# Interface mutations in a minibinder against a Paraburkholderia DUF6881 protein

Target, a DUF6881 domain-containing protein from Paraburkholderia (possibly a single domain of it): MRVSDKPGKADGEQKMDEAFQPIYIDVAWTHDFEAEPIRLVSQLDNQRYEVRKLEFFRDGRVGYADGLKSAMGTQLGELPVPPLIEINSDAQFDARIIESTLFNQLWSKHAFGPEA

Starting minibinder, 68 residues: MKERYYYFSVKVKKNGEEVNVGVEIPAKDATWKSVKAAIKKEHDVEDVNLALGPHRLIPTKEIVRPSQ

The two are predicted to dock like this:
């Protein structure tokens, strides 16, 4: 007689729901193109993909996108956003991290989604 | 086996005019830096004449090819 068919698989008693904080960035873009945005403000997930975005254009239009709706042709990027040090290595860009409160303030002012 | 490529259409300035140019890059290699480098090499443009923001990496199409 023997009884060693106990896989002993324990899982899931403690989930790690913390750790990942969204990153919010504000990027100024200096250029001479007529129709490209001059400021982009984004919320990034833990893999640095955009999940919400505002684009500010030279003529005062503001575009937004959040995966469900969009305005002014704005679309979420489909590749990870590089680290700020890499963005800032290009003299056209001035990128900084901002607080979630500033992002949400801008979002609520310019994007009229179902959950304002 | 199949391999995915991204095609990007990017606005550049050539001779004072804004025109779109394209690059194709393996999807696994696509980053802001690598797409920018590919455009500069293939189309002979400098950074100041290239409209490619780090949050504007949106391929216009995906291409699937048999890998070699």
């Amino acid at each position: 007689m023997r009884v060693s068919d106990k896989p002993g698989k324990a899982d899931g008693e403690q989930k790690m729901d913390e750790a990942f904080q969204p990153i919010y960035i504000d990027v100024a873009w200096t250029h001479d193109f007529e129709a490209e945005p001059i400021r982009l403000v984004s919320q990034l997930d833990n893999q640095r993909y955009e999940v919400r975005k505002l684009e500010f254009f030279r003529d005062g239009r503001v575009g937004y996108a959040d995966g469900l709706k969009s305005a002014m042709g704005t679309q979420l990027g489909e590749l990870p956003v590089p680290p700020l040090i890499e963005i800032n290595s290009d003299a056209q860009f001035d990128a900084r991290i901002i607080e979630s409160t500033l992002f949400n303030q801008l979002w609520s002012k310019h994007a009229f989604g179902p959950e304002a | 086996m199949k391999e995915r490529y991204y095609y990007f259409s990017v606005k550049v300035k050539k001779n004072g005019e804004e025109v779109n140019v394209g690059v194709e890059i393996p999807a696994k290699d696509a980053t802001w830096k690598s797409v920018k480098a590919a455009i500069k090499k293939e189309h002979d443009v400098e950074d100041v004449n290239l409209a490619l923001g780090p949050h504007r990496l949106i391929p216009t199409k995906e291409i699937v090819r048999p890998s070699q």

The site combined hydrophobic target residues, including W29, F33, L40, L79, P82, I87 and F93, with acidic ones, notably E36, E55, E78 and D90. The binder engaged it mainly through a loop running from D47 to P59, supported by two strands and by W32 and K36 on helix 1.

Each step mutated the parent sequence, meaning the best design up to that point, and was compared with it. All structures and effects came from computed models and their interface scores, with nothing measured experimentally.

## The binding loop and the target's acidic residues

Step 1 was V12A+D47E+H55Y. V12 had grazed target F33, and the backbone of D47 had hydrogen-bonded to target Q92. H55 had rested on target V27 and L40, with a backbone hydrogen bond to K53. The variant scored below the parent sequence. Y55 lay against target L40 and K53 but lost that bond and the V27 contact, suggesting a poor fit for the larger ring. Contacts at the other mutated positions were unchanged.

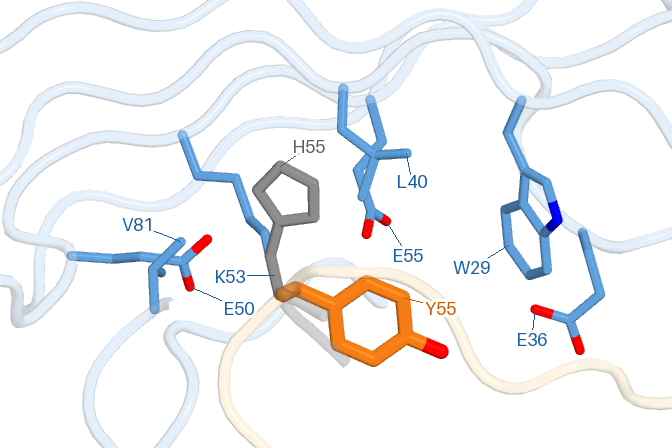
H55Y among target residues including L40, E50 and K53, with the old side chain gray, the new one orange and the target blue. Throughout, dashed lines are the polar contacts of just the one model drawn; the discussion ignores those that don't recur across predictions.

Step 2, L57F+P59A, altered the end of the loop, where L57 had paired its backbone with target E78 and touched L79, and P59 had leaned on target E78. Predicted binding was reduced. F57 reached target P80 but lost the backbone pairing, while A59 scarcely met target E78. Binder I58 also lost contacts, so this segment had probably loosened.

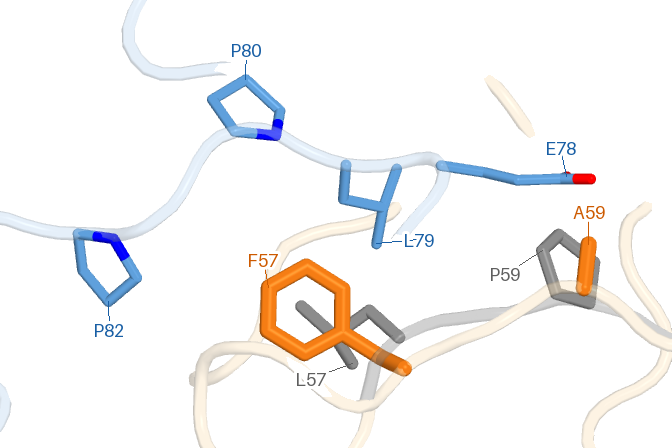
L57F and P59A beside target E78, L79, P80 and P82.

In step 3, F8W+D47S replaced a strand 1 ring lying on target L79 and a loop aspartate close to the like charge of target D90. The predicted loss was large. W8 still met target L79, S47 kept the backbone bond to target Q92, and only the contact of binder I58 with target E78 disappeared. The contacts did not explain so large a drop.

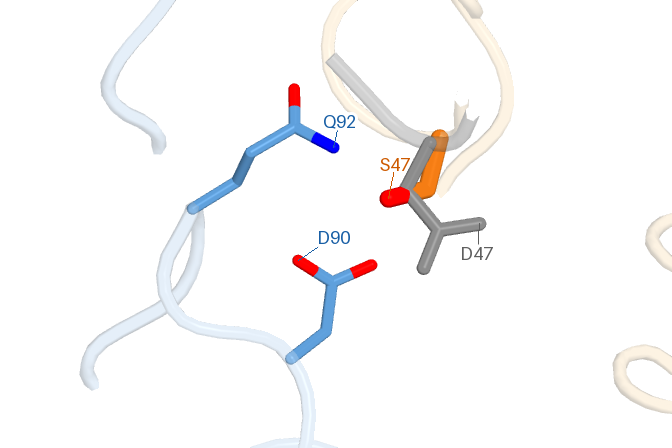
D47S with target D90 and Q92.

Step 4 introduced N49S+R56I+I58T. N49 had brushed target F33, and I58 had lain along target Q75 to E78. R56 had formed salt bridges with target E36 and E55 while contacting P37 and L40. Predicted affinity was much lower. The binder shifted, I56 and T58 made only glancing contact, and new hydrogen bonds, including one from S49 to target D90, did not compensate. Losing the arginine's charge pairing was a likely contributor.

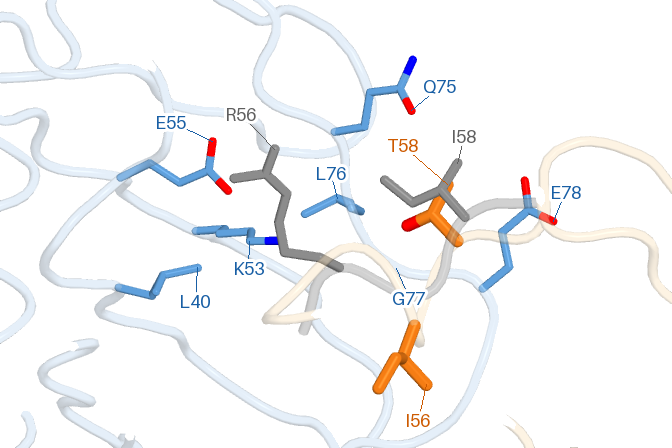
R56I and I58T near target L40, E55 and Q75 to E78.

Step 5, A30I+L52M, changed loop residues in marginal contact, A30 with target L79 and L52 with target W29 and F93. It was inferior by the score. M52 remained marginal, whereas I30 settled against target L79 and binder F8 lost its contact there, possibly through competition for that surface. Binder W32 and R56 also lost some packing.

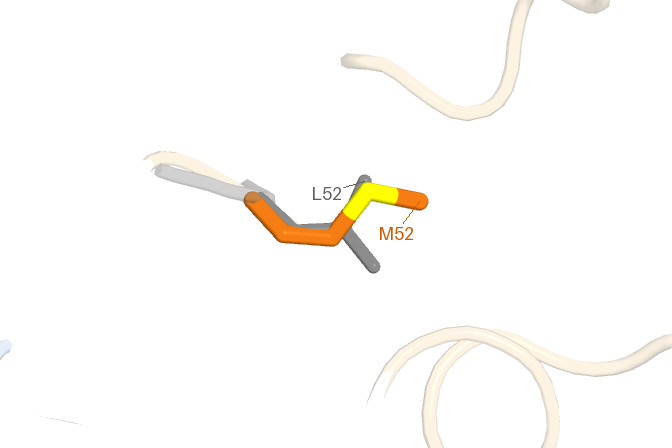
L52M, with no target residue near enough to be drawn.

Step 6 combined K36G+R56L+I58L. K36 had been salt-bridged to target D90, R56 to target E36 and E55, and I58 had covered target Q75 to E78. The variant scored far below the parent sequence. Neither G36 nor L56 held a stable contact, although L58 retained most of its packing. Removing positive charges from an acidic site was the probable cause, and glycine may also have weakened the helix.

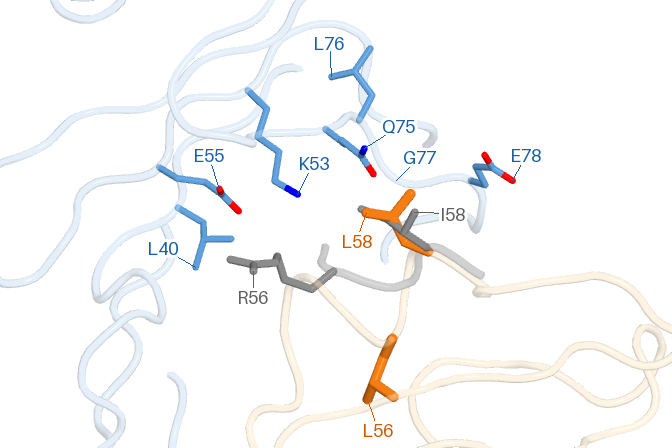
R56L and I58L with target L40, E55 and Q75 to E78.

## The surfaces around target L79 and F33

Step 7, F8M+I58V+P59L, changed the side chains resting on target L79, Q75 to E78, and E78, respectively. Predicted affinity was lower. M8 made no lasting contact and the shorter V58 kept only target Q75. The lost packing apparently outweighed a new backbone hydrogen bond from L59 to target E78.

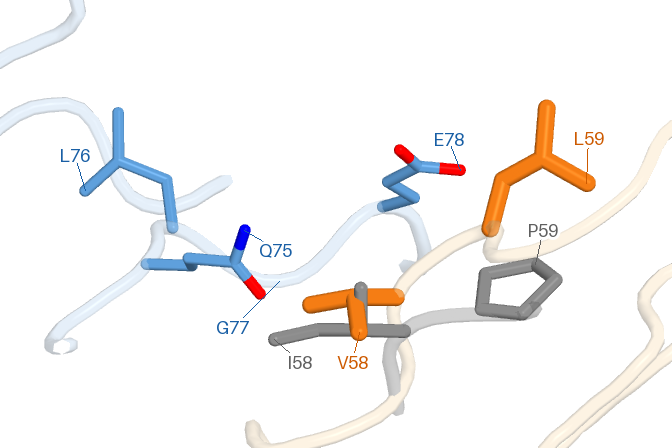
I58V and P59L along target Q75 to E78.

Step 8 was L50M+A51V. L50 had skimmed target F33 and Q92, while A51 had nestled against target W29, F33 and E36. The result was a predicted loss. M50 stayed peripheral and V51 kept the same partners, but binder K13 and E18 lost their hydrogen bonds to the target backbone at D32 and E34. The added bulk may have nudged this target loop away from the binder's strands.

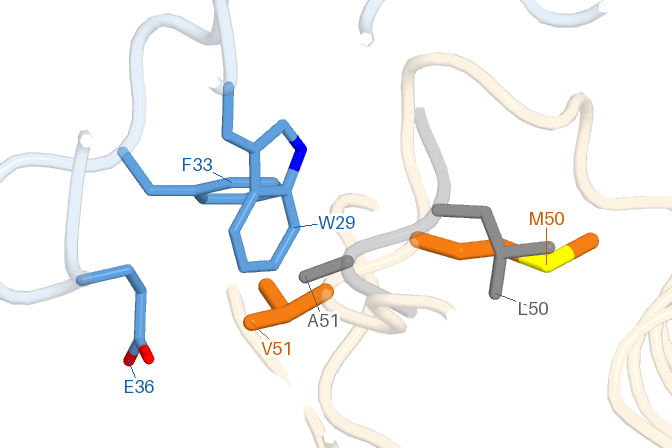
L50M and A51V near target W29, F33 and E36.

In step 9, A51D+R56E replaced the alanine beside target W29, F33 and E36 and the arginine bridging target E36 and E55. Predicted binding was greatly reduced, and the binder could not be placed reliably. Both new carboxylates would have faced acidic target residues, making repulsion a plausible explanation.

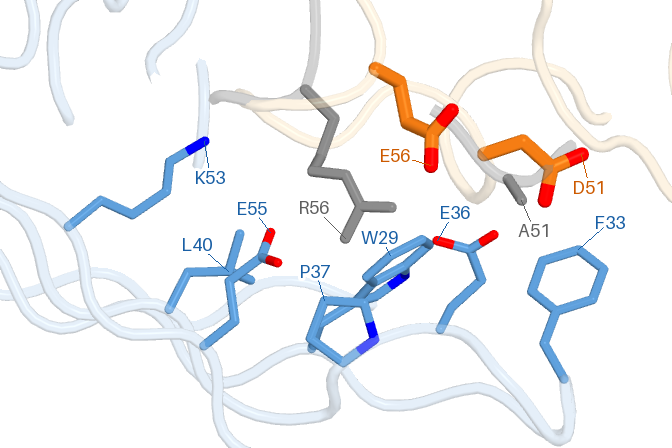
A51D and R56E with target residues including W29, F33, E36 and E55.

Step 10 introduced Y6H+F8A+V48A. Y6 had lightly touched target L79, F8 had sat against it, and V48 had grazed target F33 and Q92. This variant was inferior to the parent sequence by the score. H6 now contacted target L79, but A8 had no stable partner and binder I58 lost its packing on target L76 to E78. The phenylalanine may have helped to seat the end of the loop.

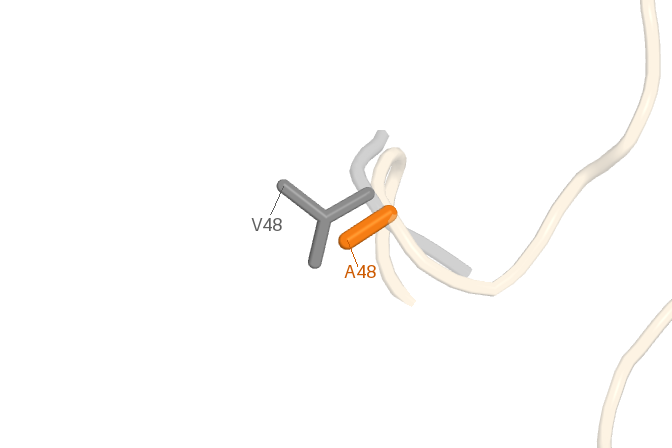
V48A, with no target residue within drawing distance.

Step 11, D47N+R56P, replaced the aspartate near target D90 and the arginine paired with target E36 and E55. A large predicted loss followed, with no dependable model of the complex. Proline cannot form salt bridges and restricts the backbone. Every replacement of R56 had accompanied a large loss, which implicated the arginine, although it was never mutated alone.

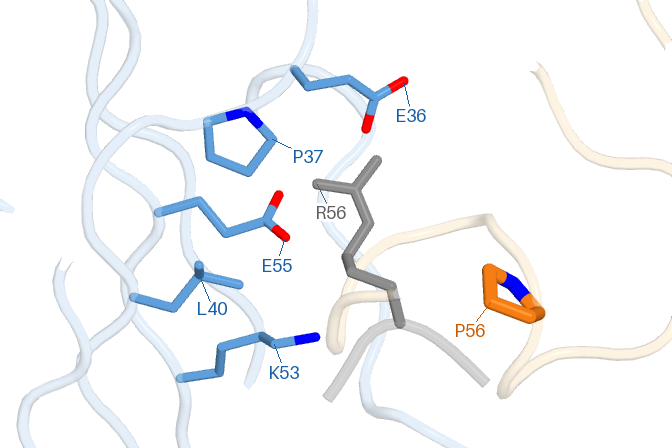
R56P, overlaid on the parent sequence's pose, with target E36, P37, L40, K53 and E55.

## The target's strands and the Q75 to P80 loop

Step 12 was F8L+G53A+I58G. F8 had contacted target L79, G53 had only skirted target W29 and F93, and I58 had spanned target Q75 to E78. The variant scored far below the parent sequence. Its placement was too uncertain to assign contacts. Reduced packing at positions 8 and 58 and a more flexible loop were possible causes, and the effect of A53 could not be separated.

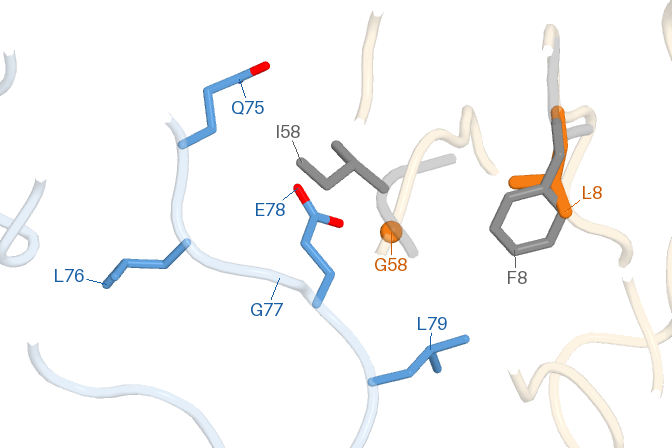
F8L and I58G, overlaid on the parent sequence's pose, with target Q75 to L79.

Step 13 combined R4L+H55N. R4, on strand 1, had no persistent target contact, while H55 had lain on target V27 and L40. Predicted binding was improved, and both mutations entered the parent sequence. N55 kept the contact with target L40 and the backbone bond to K53, and added hydrogen bonds to target S42 and E50. Since L4 still made no stable contact, the compact polar amide was the likelier source of the gain.

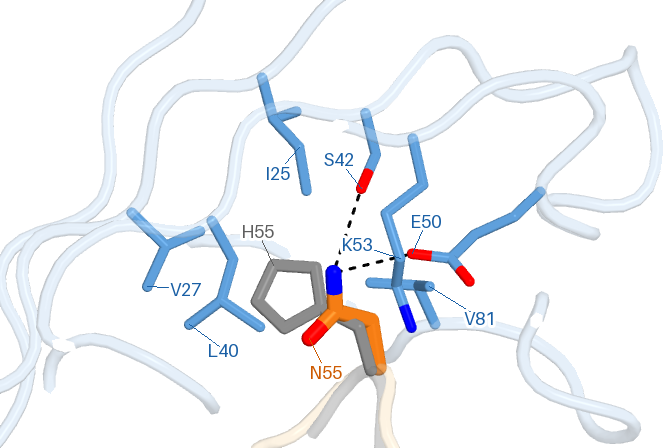
H55N among target residues including V27, L40, S42, E50 and K53.

In step 14, F8V+P59A changed the residues lying against target L79 and E78, respectively. Predicted affinity was lower than for the new parent sequence. V8 lost steady contact, A59 hardly reached target E78, and binder I58 came away from target L76 and E78. As in steps 7 and 10, losing the ring at position 8 coincided with poorer packing at 58, suggesting that these positions were coupled.

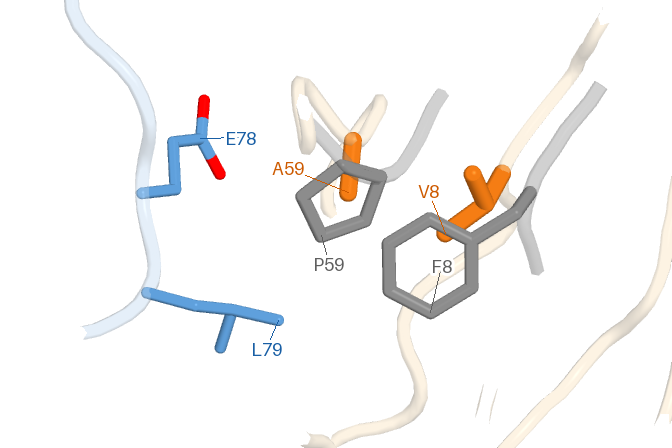
F8V and P59A beside target E78 and L79.

Step 15 introduced V48K+G53P+I58R. V48 had made faint contact with target F33 and Q92, as had G53 with target W29 and F93, while I58 had run along target Q75 to E78. The variant was superior by the score and became the parent sequence. P53 pressed against target W29, L40 and F93. R58 retained packing on target Q75 and E78, adding a salt bridge to E78 and a hydrogen bond to the L76 backbone. K48 stayed peripheral, binder L57 gained a backbone bond to target L79, and N55 lost its contacts with target E50. Both the hydrophobic packing of proline and the new charge pair plausibly contributed.

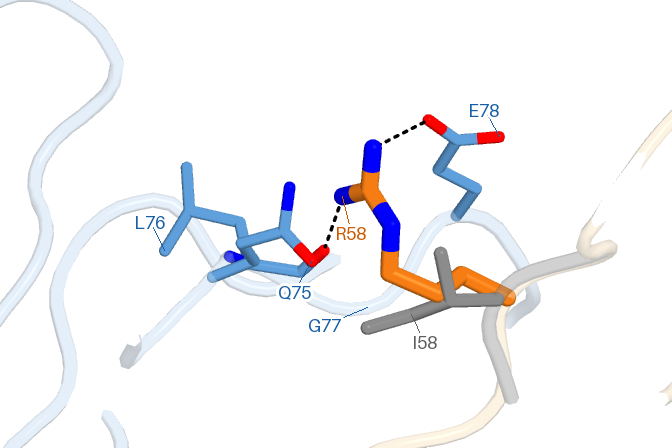
I58R with target Q75, L76, G77 and E78.

Step 16 was V35I+H43Y+P59I. Neither V35 nor H43, on helix 1, had consistently touched the target, and P59 had rested on target E78. The outcome was a predicted gain, and all three mutations were carried forward. I59 formed a backbone hydrogen bond to target E78, probably through the amide hydrogen that proline lacks. R58 gained a hydrogen bond to target Q75, while L57 lost its backbone bond to target L79. I35 just reached target L79, and Y43 made no stable contact. L59 had also bonded to target E78 in step 7, so that bond alone did not ensure a gain.

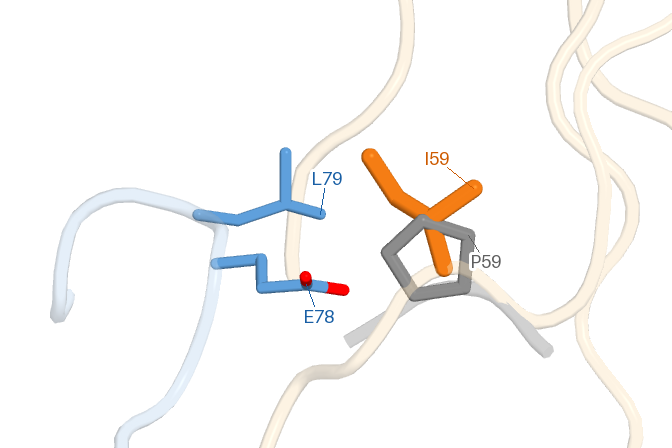
P59I next to target E78 and L79.

Step 17 combined E18D+L57Y+R58N. E18, on strand 2, had hydrogen-bonded to the backbone of target E34, and L57 had paired backbones with target E78. R58 had bonded to target Q75, L76 and E78. Predicted binding was reduced, and the parent sequence was retained. The shorter D18 lost its bond, as did binder K13 with target D32. Y57 reached the backbone of target P80 but, like F57 earlier, gave up the backbone pairing. N58 hydrogen-bonded to target L76 and E78 without a salt bridge. Any of these losses could have contributed.

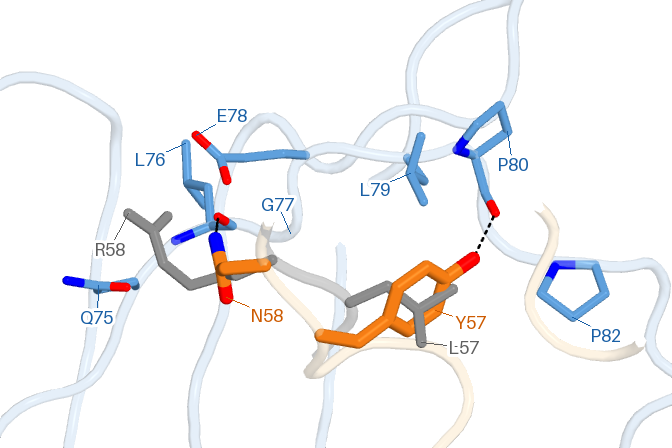
L57Y and R58N along target Q75 to P80 and P82.

## The whole interface

The best design came from step 16 and scored far above the starting design. It carried R4L+V35I+H43Y+V48K+G53P+H55N+I58R+P59I, and its interface was predicted with confidence.

Final sequence: MKELYYYFSVKVKKNGEEVNVGVEIPAKDATWKSIKAAIKKEYDVEDKNLALPPNRLRITKEIVRPSQ

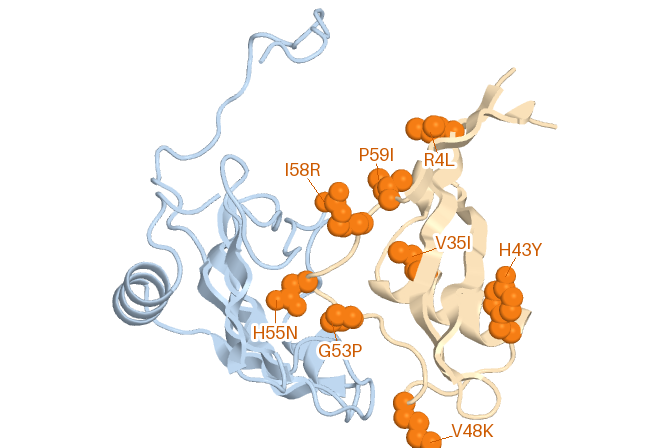
The final complex, with the target pale blue, the binder pale orange and side chains that differ from the start as orange spheres.

Because mutations always came in groups, preferences at single positions remained inferences. The predictions favored positive side chains opposite the target's acids: above all R56 against target E36 and E55, together with R58 against target E78 and K36 against target D90. Within the loop they favored a small A51, proline at 53 on target W29, L40 and F93, and a compact polar N55 near target S42. Aliphatic L57 and I59 suited the loop's end, where their backbones bonded to target E78.

Outside the loop, the models favored phenylalanine at 8 on target L79 and intact hydrogen bonds from binder K13 and E18 to the target backbone. Binder W32 and P54 covered target P82, I87 and F93 but were never varied. The predictions disfavored replacing R56 or F8, placing acids at 51 and 56, adding bulk at 51, using large aromatic rings at 55 or 57, and shortening the side chain at 58.